# Substitutions in a nanobody designed against a DUF6894 protein

The target was a DUF6894 domain-containing protein from Methylobacteriaceae.

Target sequence: MPRYFFDTHDGEFHRDDEGSEQADFEAARKEAMIFLPEVARWEIPKDGDHRSFSVFVRDESGAIVYTGTLTYSGLRLTSAG

Starting nanobody, numbered sequentially rather than by an antibody scheme: DVQLVESGGGLVQAGGSLRLSCAASGFTLTKYNMYWGRQAPGKGREWVSGILRPGGYLAYAKSVKGRFTISRDNAKNTLYLQMNNLKPEDTALYYCARSLYYDDDRDYWGQGTQVTVSS

Co-folded model of the target and the binder:
């Protein structure tokens, strides 16, 4: 099975040196789509109203073949009226 | 039949080190989110460290970051927690857990291994 690498950015860059075997590109894409919300669930409640999380899926050649970004922006509404 | 068996706990003096192991059977640990938790006497459970799949994203509680290191050996289907510079407040029952997708609750956990840090 092809191997894909899932680098992340949560304010800092984290390189995936291990990778994982995925059936094809669509399988790797779905894994990235599952992964981002899980990172966000763990990290957003820990820090602030503005967070951004990205994943960069690399293939075995080193090329980035997919990217996804989740952004959270919260605002307290205190207006009278 | 999913099983998680922790080992490597013991009595150690403050400043010392221990390495915990969690042998997984009945599943491939790299296909799940895995984490270590701990429970001190008279306190609730505390999340310690985790590895999120598929990228192996490593996360640590603030109280242990820089002192503990989570890792895994995929060939042995085993999760590790290297604990350095141990403090008396690290005294607890340590357990490993497998987590469901989209959920921070574990769906399986081990019996735990006791770590006791003397001053």
């Amino acid at each position: 099975m092809p191997r894909y690498f899932f680098d992340t950015h949560d304010g800092e860059f984290h390189r995936d040196d291990e990778g994982s075997e995925q059936a094809d590109f669509e399988a790797a894409r779905k894994e990235a789509m599952i992964f981002l919300p899980e990172v966000a669930r763990w990290e957003i409640p820990k820090d602030g109203d503005h967070r951004s999380f990205s994943v960069f899926v690399r293939d075995e050649s080193g090329a980035i073949v997919y990217t996804g970004t989740l952004t959270y922006s919260g605002l307290r509404l205190t207006s009278a009226g | 039949d999913v099983q998680l068996v922790e080992s490597g706990g013991g009595l150690v003096q403050a400043g010392g080190s221990l390495r915990l192991s969690c042998a997984a059977s009945g599943f491939t640990l790299t296909k799940y989110n895995m984490y270590w938790g701990r429970q001190a006497p008279g306190k609730g459970r505390e999340w310690v460290s985790g590895i999120l799949r598929p990228g192996g994203y490593l996360a640590y509680a603030k109280s242990v970051k820089g002192r503990f290191t989570i890792s895994r050996d995929n060939a042995k289907n085993t999760l590790y927690l290297q604990m350095n510079n141990l403090k008396p407040e690290d005294t607890a029952l340590y357990y490993c857990a497998r987590s469901l997708y989209y959920d921070d609750d574990r769906d399986y956990w081990g019996q735990g291994t006791q770590v006791t840090v003397s001053s």

All structures and binding effects described here were computed rather than measured, and they could be mistaken.

Step 1. L52G/Y57K changed two residues in the binder's CDR2 loop. L52 had rested against target F35, V39 and W42, while Y57 had hydrogen-bonded to target D10 and packed against D10, H14, F35 and V39. The pair lowered predicted affinity, and the starting design remained the incumbent. No reliable pose emerged. Removing a leucine and an aromatic ring plausibly left the target's hydrophobic surface poorly covered.

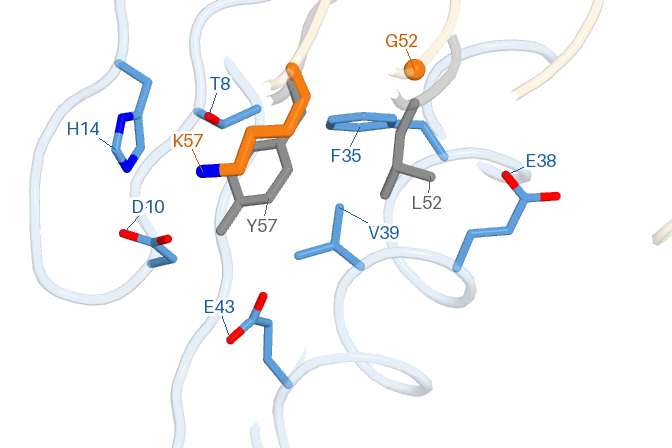
L52G/Y57K laid onto the earlier pose, with old side chains in gray, new ones in orange and target residues, including D10, F35 and V39, in blue. These views use one predicted model apiece and draw its polar contacts as dashes; the text goes by what most predictions agree on, which may be fewer bonds.

Step 2. Y57Q alone replaced the tyrosine lying against target D10, H14, F35 and V39. It appeared detrimental to predicted binding and was dropped. The variant could not be placed with confidence. Glutamine can still form hydrogen bonds, so the loss may reflect its shorter reach and smaller packing surface.

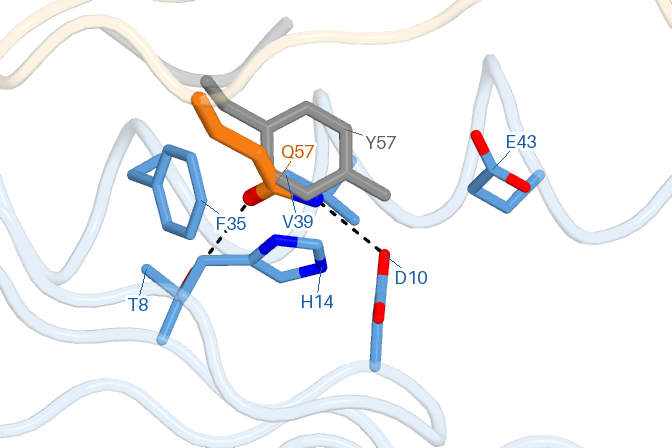
Y57Q beside target D10, H14, F35 and V39.

Step 3. R53H/G55H replaced an arginine that formed a salt bridge with target E31 and a glycine that grazed target F6 and D16. Computed binding strength seemed lower than the incumbent's. Without a trustworthy pose, the cost of losing the charge could not be separated from possible crowding at position 55.

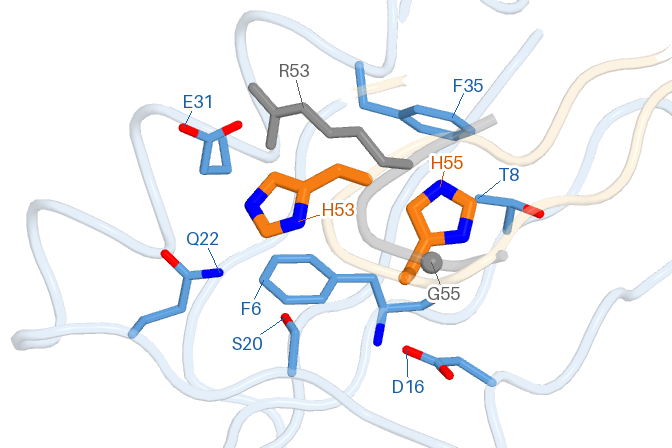
R53H/G55H near target F6, D16, Q22 and E31.

Step 4. Y101T/D103V altered CDR3, where Y101 had packed against target I34 and D103 had brushed target R41. The variant roughly kept its predicted affinity and was not adopted. T101 only skimmed target I34 and E38, and V103 made no lasting contact, suggesting that neither original side chain contributed much in this design.

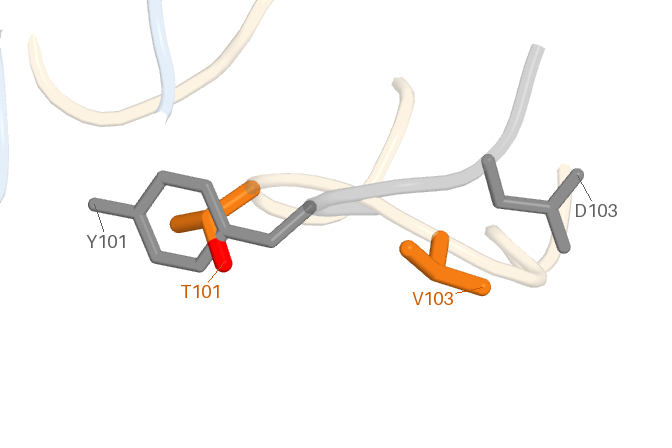
Y101T/D103V with the old binder laid onto the new pose and no target residue near enough to draw.

Step 5. Y102D put an acid in place of a CDR3 tyrosine that lightly touched target E38. It left predicted affinity about unchanged, and the incumbent stood. D102 had no steady partner on the target, which may explain why the added negative charge was tolerated.

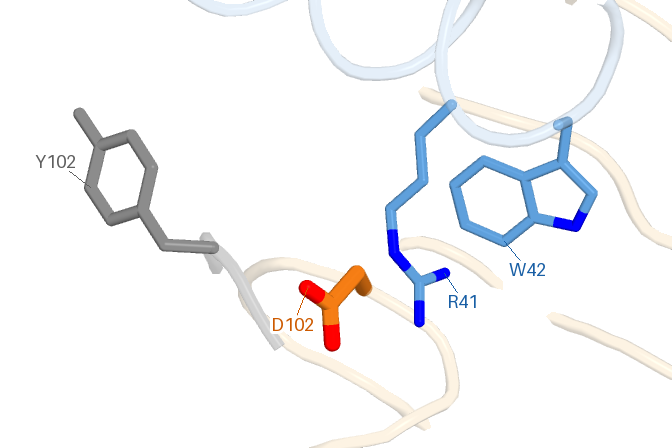
Y102D with the old binder laid onto the new pose, near target R41 and W42.

Step 6. R53Y/Y57R exchanged the arginine paired with target E31 and the tyrosine lying on target D10, H14, F35 and V39. The pair appeared strongly beneficial to predicted binding, and the variant became the incumbent. Y53 hydrogen-bonded to target Q22 and packed against E31. R57 formed a salt bridge with target D10 and a hydrogen bond to T8, while still covering H14, F35 and V39. Binder Y35 also gained a hydrogen bond to target E38 and packing against W42. Both new side chains combined polar bonds with packing, which probably suited this mixed surface, but the step could not apportion the credit.

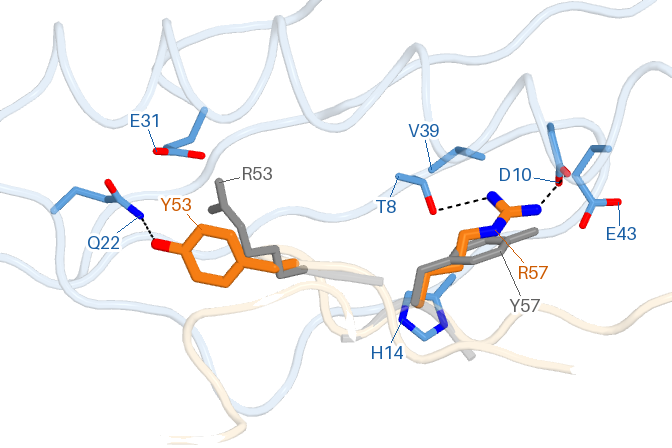
R53Y/Y57R among target T8, D10, Q22 and E31.

Step 7. G56T/Y101F changed a CDR2 glycine with no stable target contact and the tyrosine on target I34. Modelled binding strength seemed far lower than the incumbent's. T56 hydrogen-bonded to target D16, F101 stayed on I34, and binder R57 gained a salt bridge with target E43, while binder Y35 lost its bond to target E38. These contacts did not readily explain so large a drop.

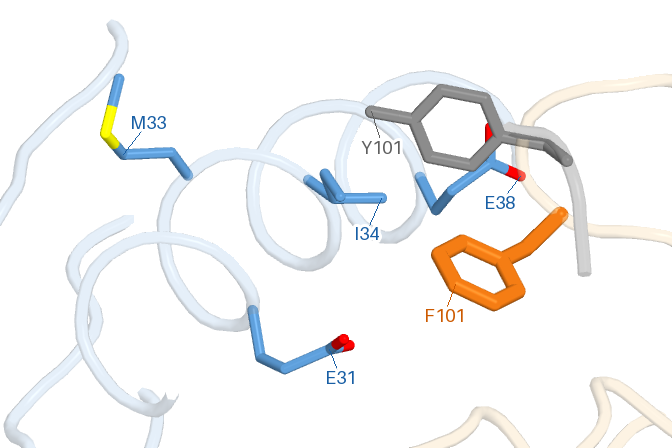
Y101F near target E31, M33, I34 and E38.

Step 8. G55M/Y101L replaced the glycine just touching target F6, D16 and F35, along with the tyrosine on target I34. The variant lost much of its predicted affinity. Its placement was uncertain. Methionine may have been too large for the space by the target's phenylalanines, although Y101L could also have contributed.

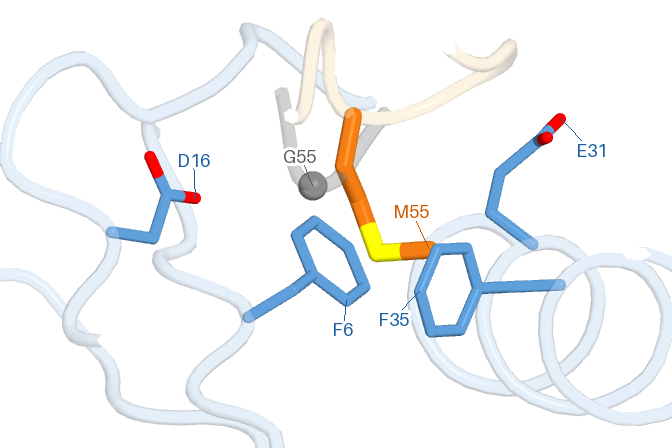
G55M near target F6, D16, E31 and F35.

Step 9. P54Y replaced the CDR2 proline nestled against target F6, E31 and F35. It sharply lowered predicted affinity, and no dependable complex was obtained. Proline is compact and restricts the backbone, so tyrosine may have both crowded the site and loosened the loop.

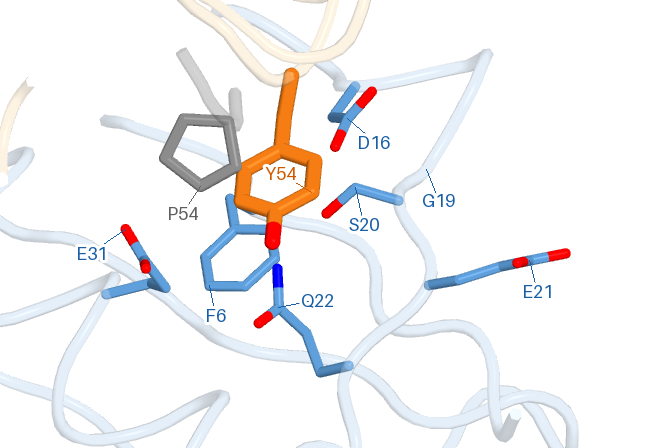
P54Y laid onto the earlier pose, near target F6, D16, Q22 and E31.

Step 10. L52N/Y101R changed the leucine against target F35, E38, V39 and W42 and the tyrosine against target I34. The pair appeared very detrimental to predicted binding. R101 kept the I34 contact and formed a salt bridge with target E31, but N52 reached only target F35 and W42. Binder Y35 lost its bond to target E38, and binder R57 its bond to target T8 and packing on F35. New packing by binder N33 and W47 apparently did not compensate. A polar amide was probably a poor match for this hydrophobic helix face.

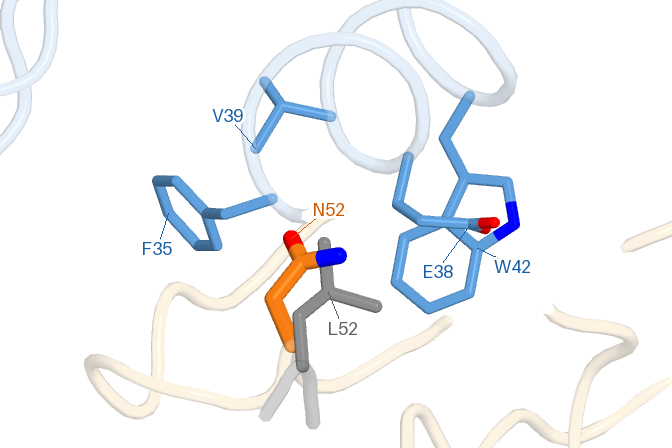
L52N against target F35, E38, V39 and W42.

Step 11. L52N/G55N replaced the same helix-facing leucine and the glycine beside target F6, D16 and F35. Computed binding strength seemed lower than the incumbent's. N55 packed against all three and target H14, and hydrogen-bonded to the F6 backbone, while its own backbone bonded to H14. Yet binder Y35 and R57 lost the same contacts as in step 10, pointing to the shared L52N as the likely liability.

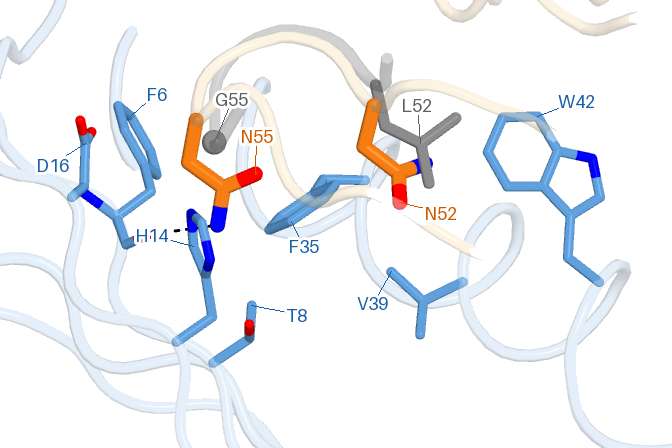
L52N/G55N among target F6, H14, D16, F35 and W42.

Step 12. G55A added a methyl group to the glycine that skimmed target F6, D16 and F35. The variant kept about the same predicted affinity and was not carried forward. A55 packed against target F6 and F35, so there seemed to be room for a small side chain, though it brought no clear gain here.

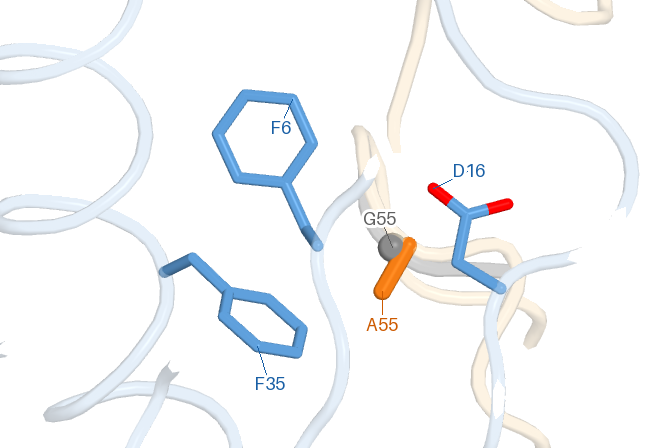
G55A beside target F6, D16 and F35.

Step 13. R57M replaced the arginine that bonded to target T8 and D10 and lay across H14, F35 and V39. It greatly lowered predicted affinity. M57 merely packed against target D10, and binder Y35, L52 and Y101 each lost contact with part of the target helix. Position 57 probably needed a polar tip as well as length to hold the surrounding interface in place.

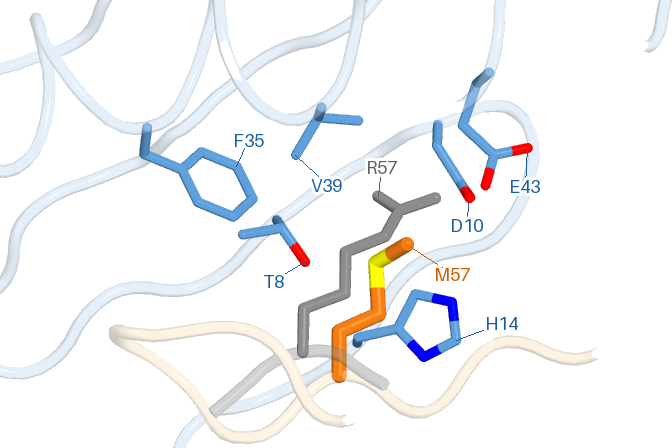
R57M near target T8, D10, H14 and F35.

Step 14. G56S gave a small polar side chain to a position that had no steady target contact. It appeared beneficial to predicted binding and joined R53Y/Y57R in the new incumbent. S56 only brushed target D16 and E18, and binder N74 lost its hydrogen bond to E18, so the contacts did not account for the gain. Serine may have made the loop less flexible.

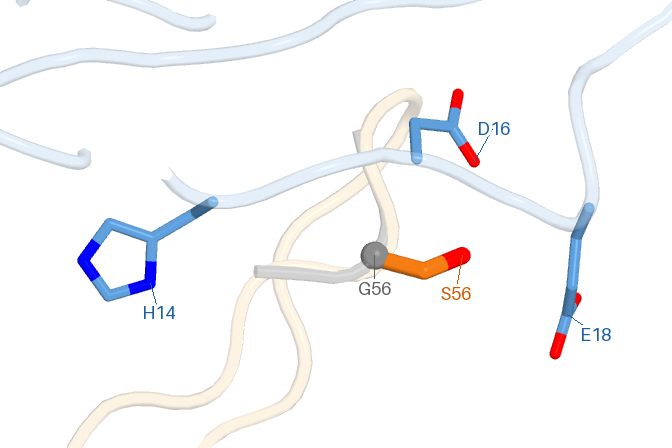
G56S near target H14, D16 and E18.

Step 15. S56Y/A59V enlarged the serine near target D16 and E18 and the CDR2 alanine resting on target W42. Predicted binding strength seemed level with that of the incumbent, which was retained. Y56 packed against target E18, V59 stayed on W42, and binder N74 regained its bond to E18. However, binder L52 lost its packing on W42, and binder K65 came close to the like-charged target K46. Gains and losses may have cancelled.

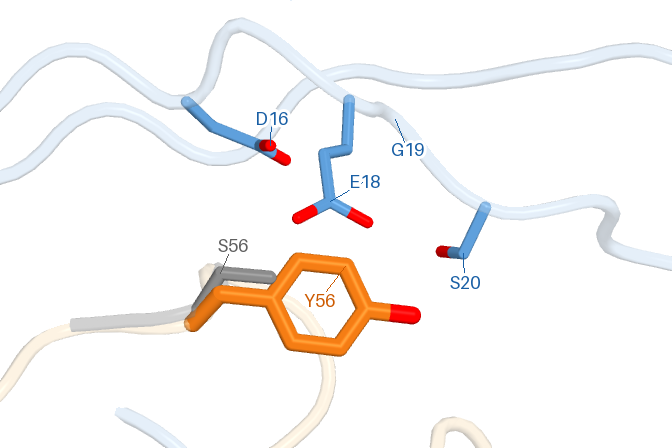
S56Y beside target D16, E18, G19 and S20.

Step 16. G50W/R57K replaced a CDR2 glycine at the edge of target W42 and the arginine bonded to target T8 and D10. The variant lost a great deal of predicted affinity and had no convincing pose. Tryptophan may not have fitted, and lysine keeps arginine's charge without its hydrogen-bonding geometry. Either could have been responsible.

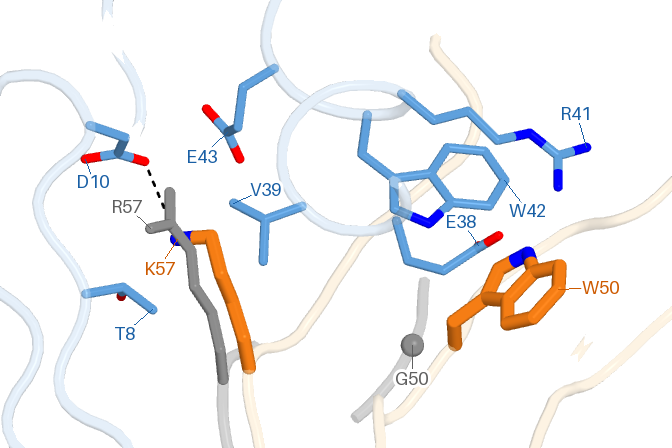
G50W/R57K near target T8, D10, E38 and W42.

Step 17. Y53R/G55A replaced the tyrosine engaging target Q22 and E31 and the glycine next to target F6, D16 and F35. The pair steeply lowered predicted affinity, leaving the binding geometry unresolved. Because G55A alone had been neutral in step 12, losing Y53 was the likelier cause, even though arginine had paired with target E31 in the starting design.

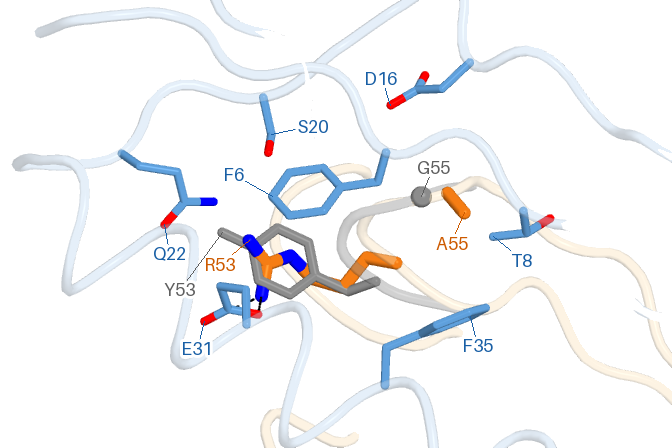
Y53R/G55A near target F6, Q22, E31 and F35.

Step 18. G55A/R57Y changed that same glycine and the arginine spanning target T8, D10, H14, F35 and V39. The pair appeared beneficial to predicted binding, and the variant became the incumbent. A55 packed against target F6 and F35. Y57 covered all the arginine's partners and hydrogen-bonded to target D10 and E43, although binder L52 lost its packing on target W42. A ring with a hydroxyl plausibly suited this hydrophobic patch bordered by acids, but neither substitution was tested alone in this background.

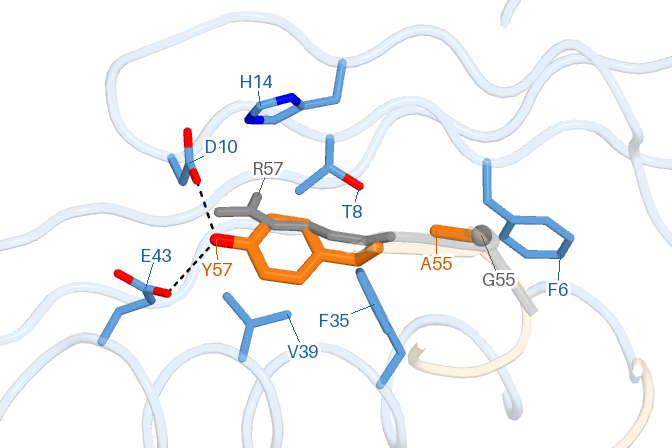
G55A/R57Y among target F6, D10, H14, F35 and E43.

Step 19. Y57R/Y102F replaced the tyrosine bonded to target D10 and E43 and a CDR3 tyrosine that now lay against target I34. Predicted binding strength seemed far lower than the incumbent's. R57 formed salt bridges with both acids and stayed on target F35 and V39, but no longer packed against T8 or H14. F102 shifted to target E38, and binder L52 regained target W42. Since arginine had served at 57 in earlier incumbents, any cost from it may have depended on its neighbours, and Y102F could have shared the blame.

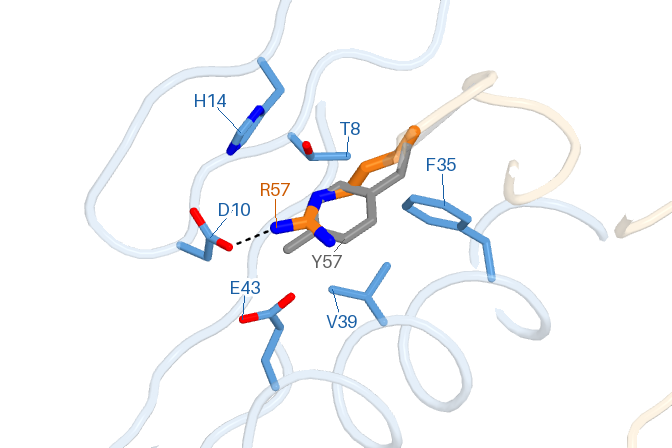
Y57R near target T8, D10, H14 and E43.

The best design overall came from step 18. It differed from the start by R53Y/G55A/G56S, had a confidently modelled interface and was predicted to bind far better.

Final sequence: DVQLVESGGGLVQAGGSLRLSCAASGFTLTKYNMYWGRQAPGKGREWVSGILYPASYLAYAKSVKGRFTISRDNAKNTLYLQMNNLKPEDTALYYCARSLYYDDDRDYWGQGTQVTVSS

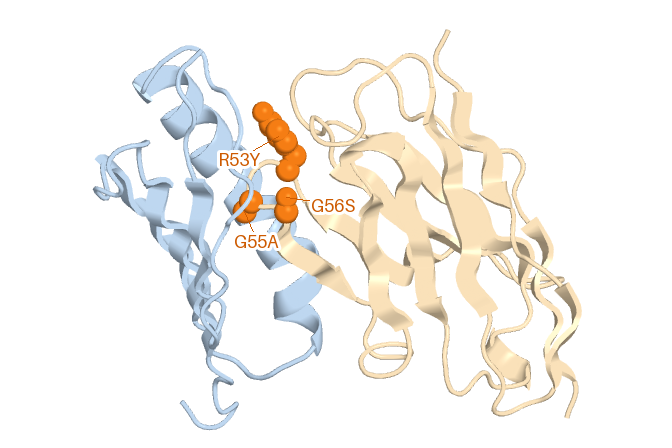
The final complex, with the target in pale blue, the binder in pale orange and the R53Y/G55A/G56S side chains as orange spheres.

The predictions favored an interface carried by the binder's CDR2. They preferred hydrophobic leucine at 52 against target F35 and V39, tyrosine at 53 reaching target Q22 and E31, and compact proline at 54 against target F6 and F35. Position 55 did best with glycine or alanine, and 56 with serine, though tyrosine was tolerated there alongside A59V. Position 57 called for broad packing together with a polar tip for target D10. Tyrosine and arginine both supplied this, with tyrosine in the best combination.

Around that core, binder Y35, W47 and A59 packed against target W42, and binder Y35 and Y101 hydrogen-bonded to target E38. Binder Y102 covered target I34, while in the framework R72 paired with target E18 and the Y60 backbone bonded to target K46.

The predictions disfavored tyrosine at binder position 54 and glutamine or methionine at 57. On the less direct evidence of paired substitutions, they also disfavored glycine or asparagine at 52, arginine or histidine at 53, bulk at 50 or 55, and lysine at 57. Although the site was rich in acids, several variants that gained salt bridges fared poorly, and close packing supported by hydrogen bonds seemed the better guide to predicted affinity.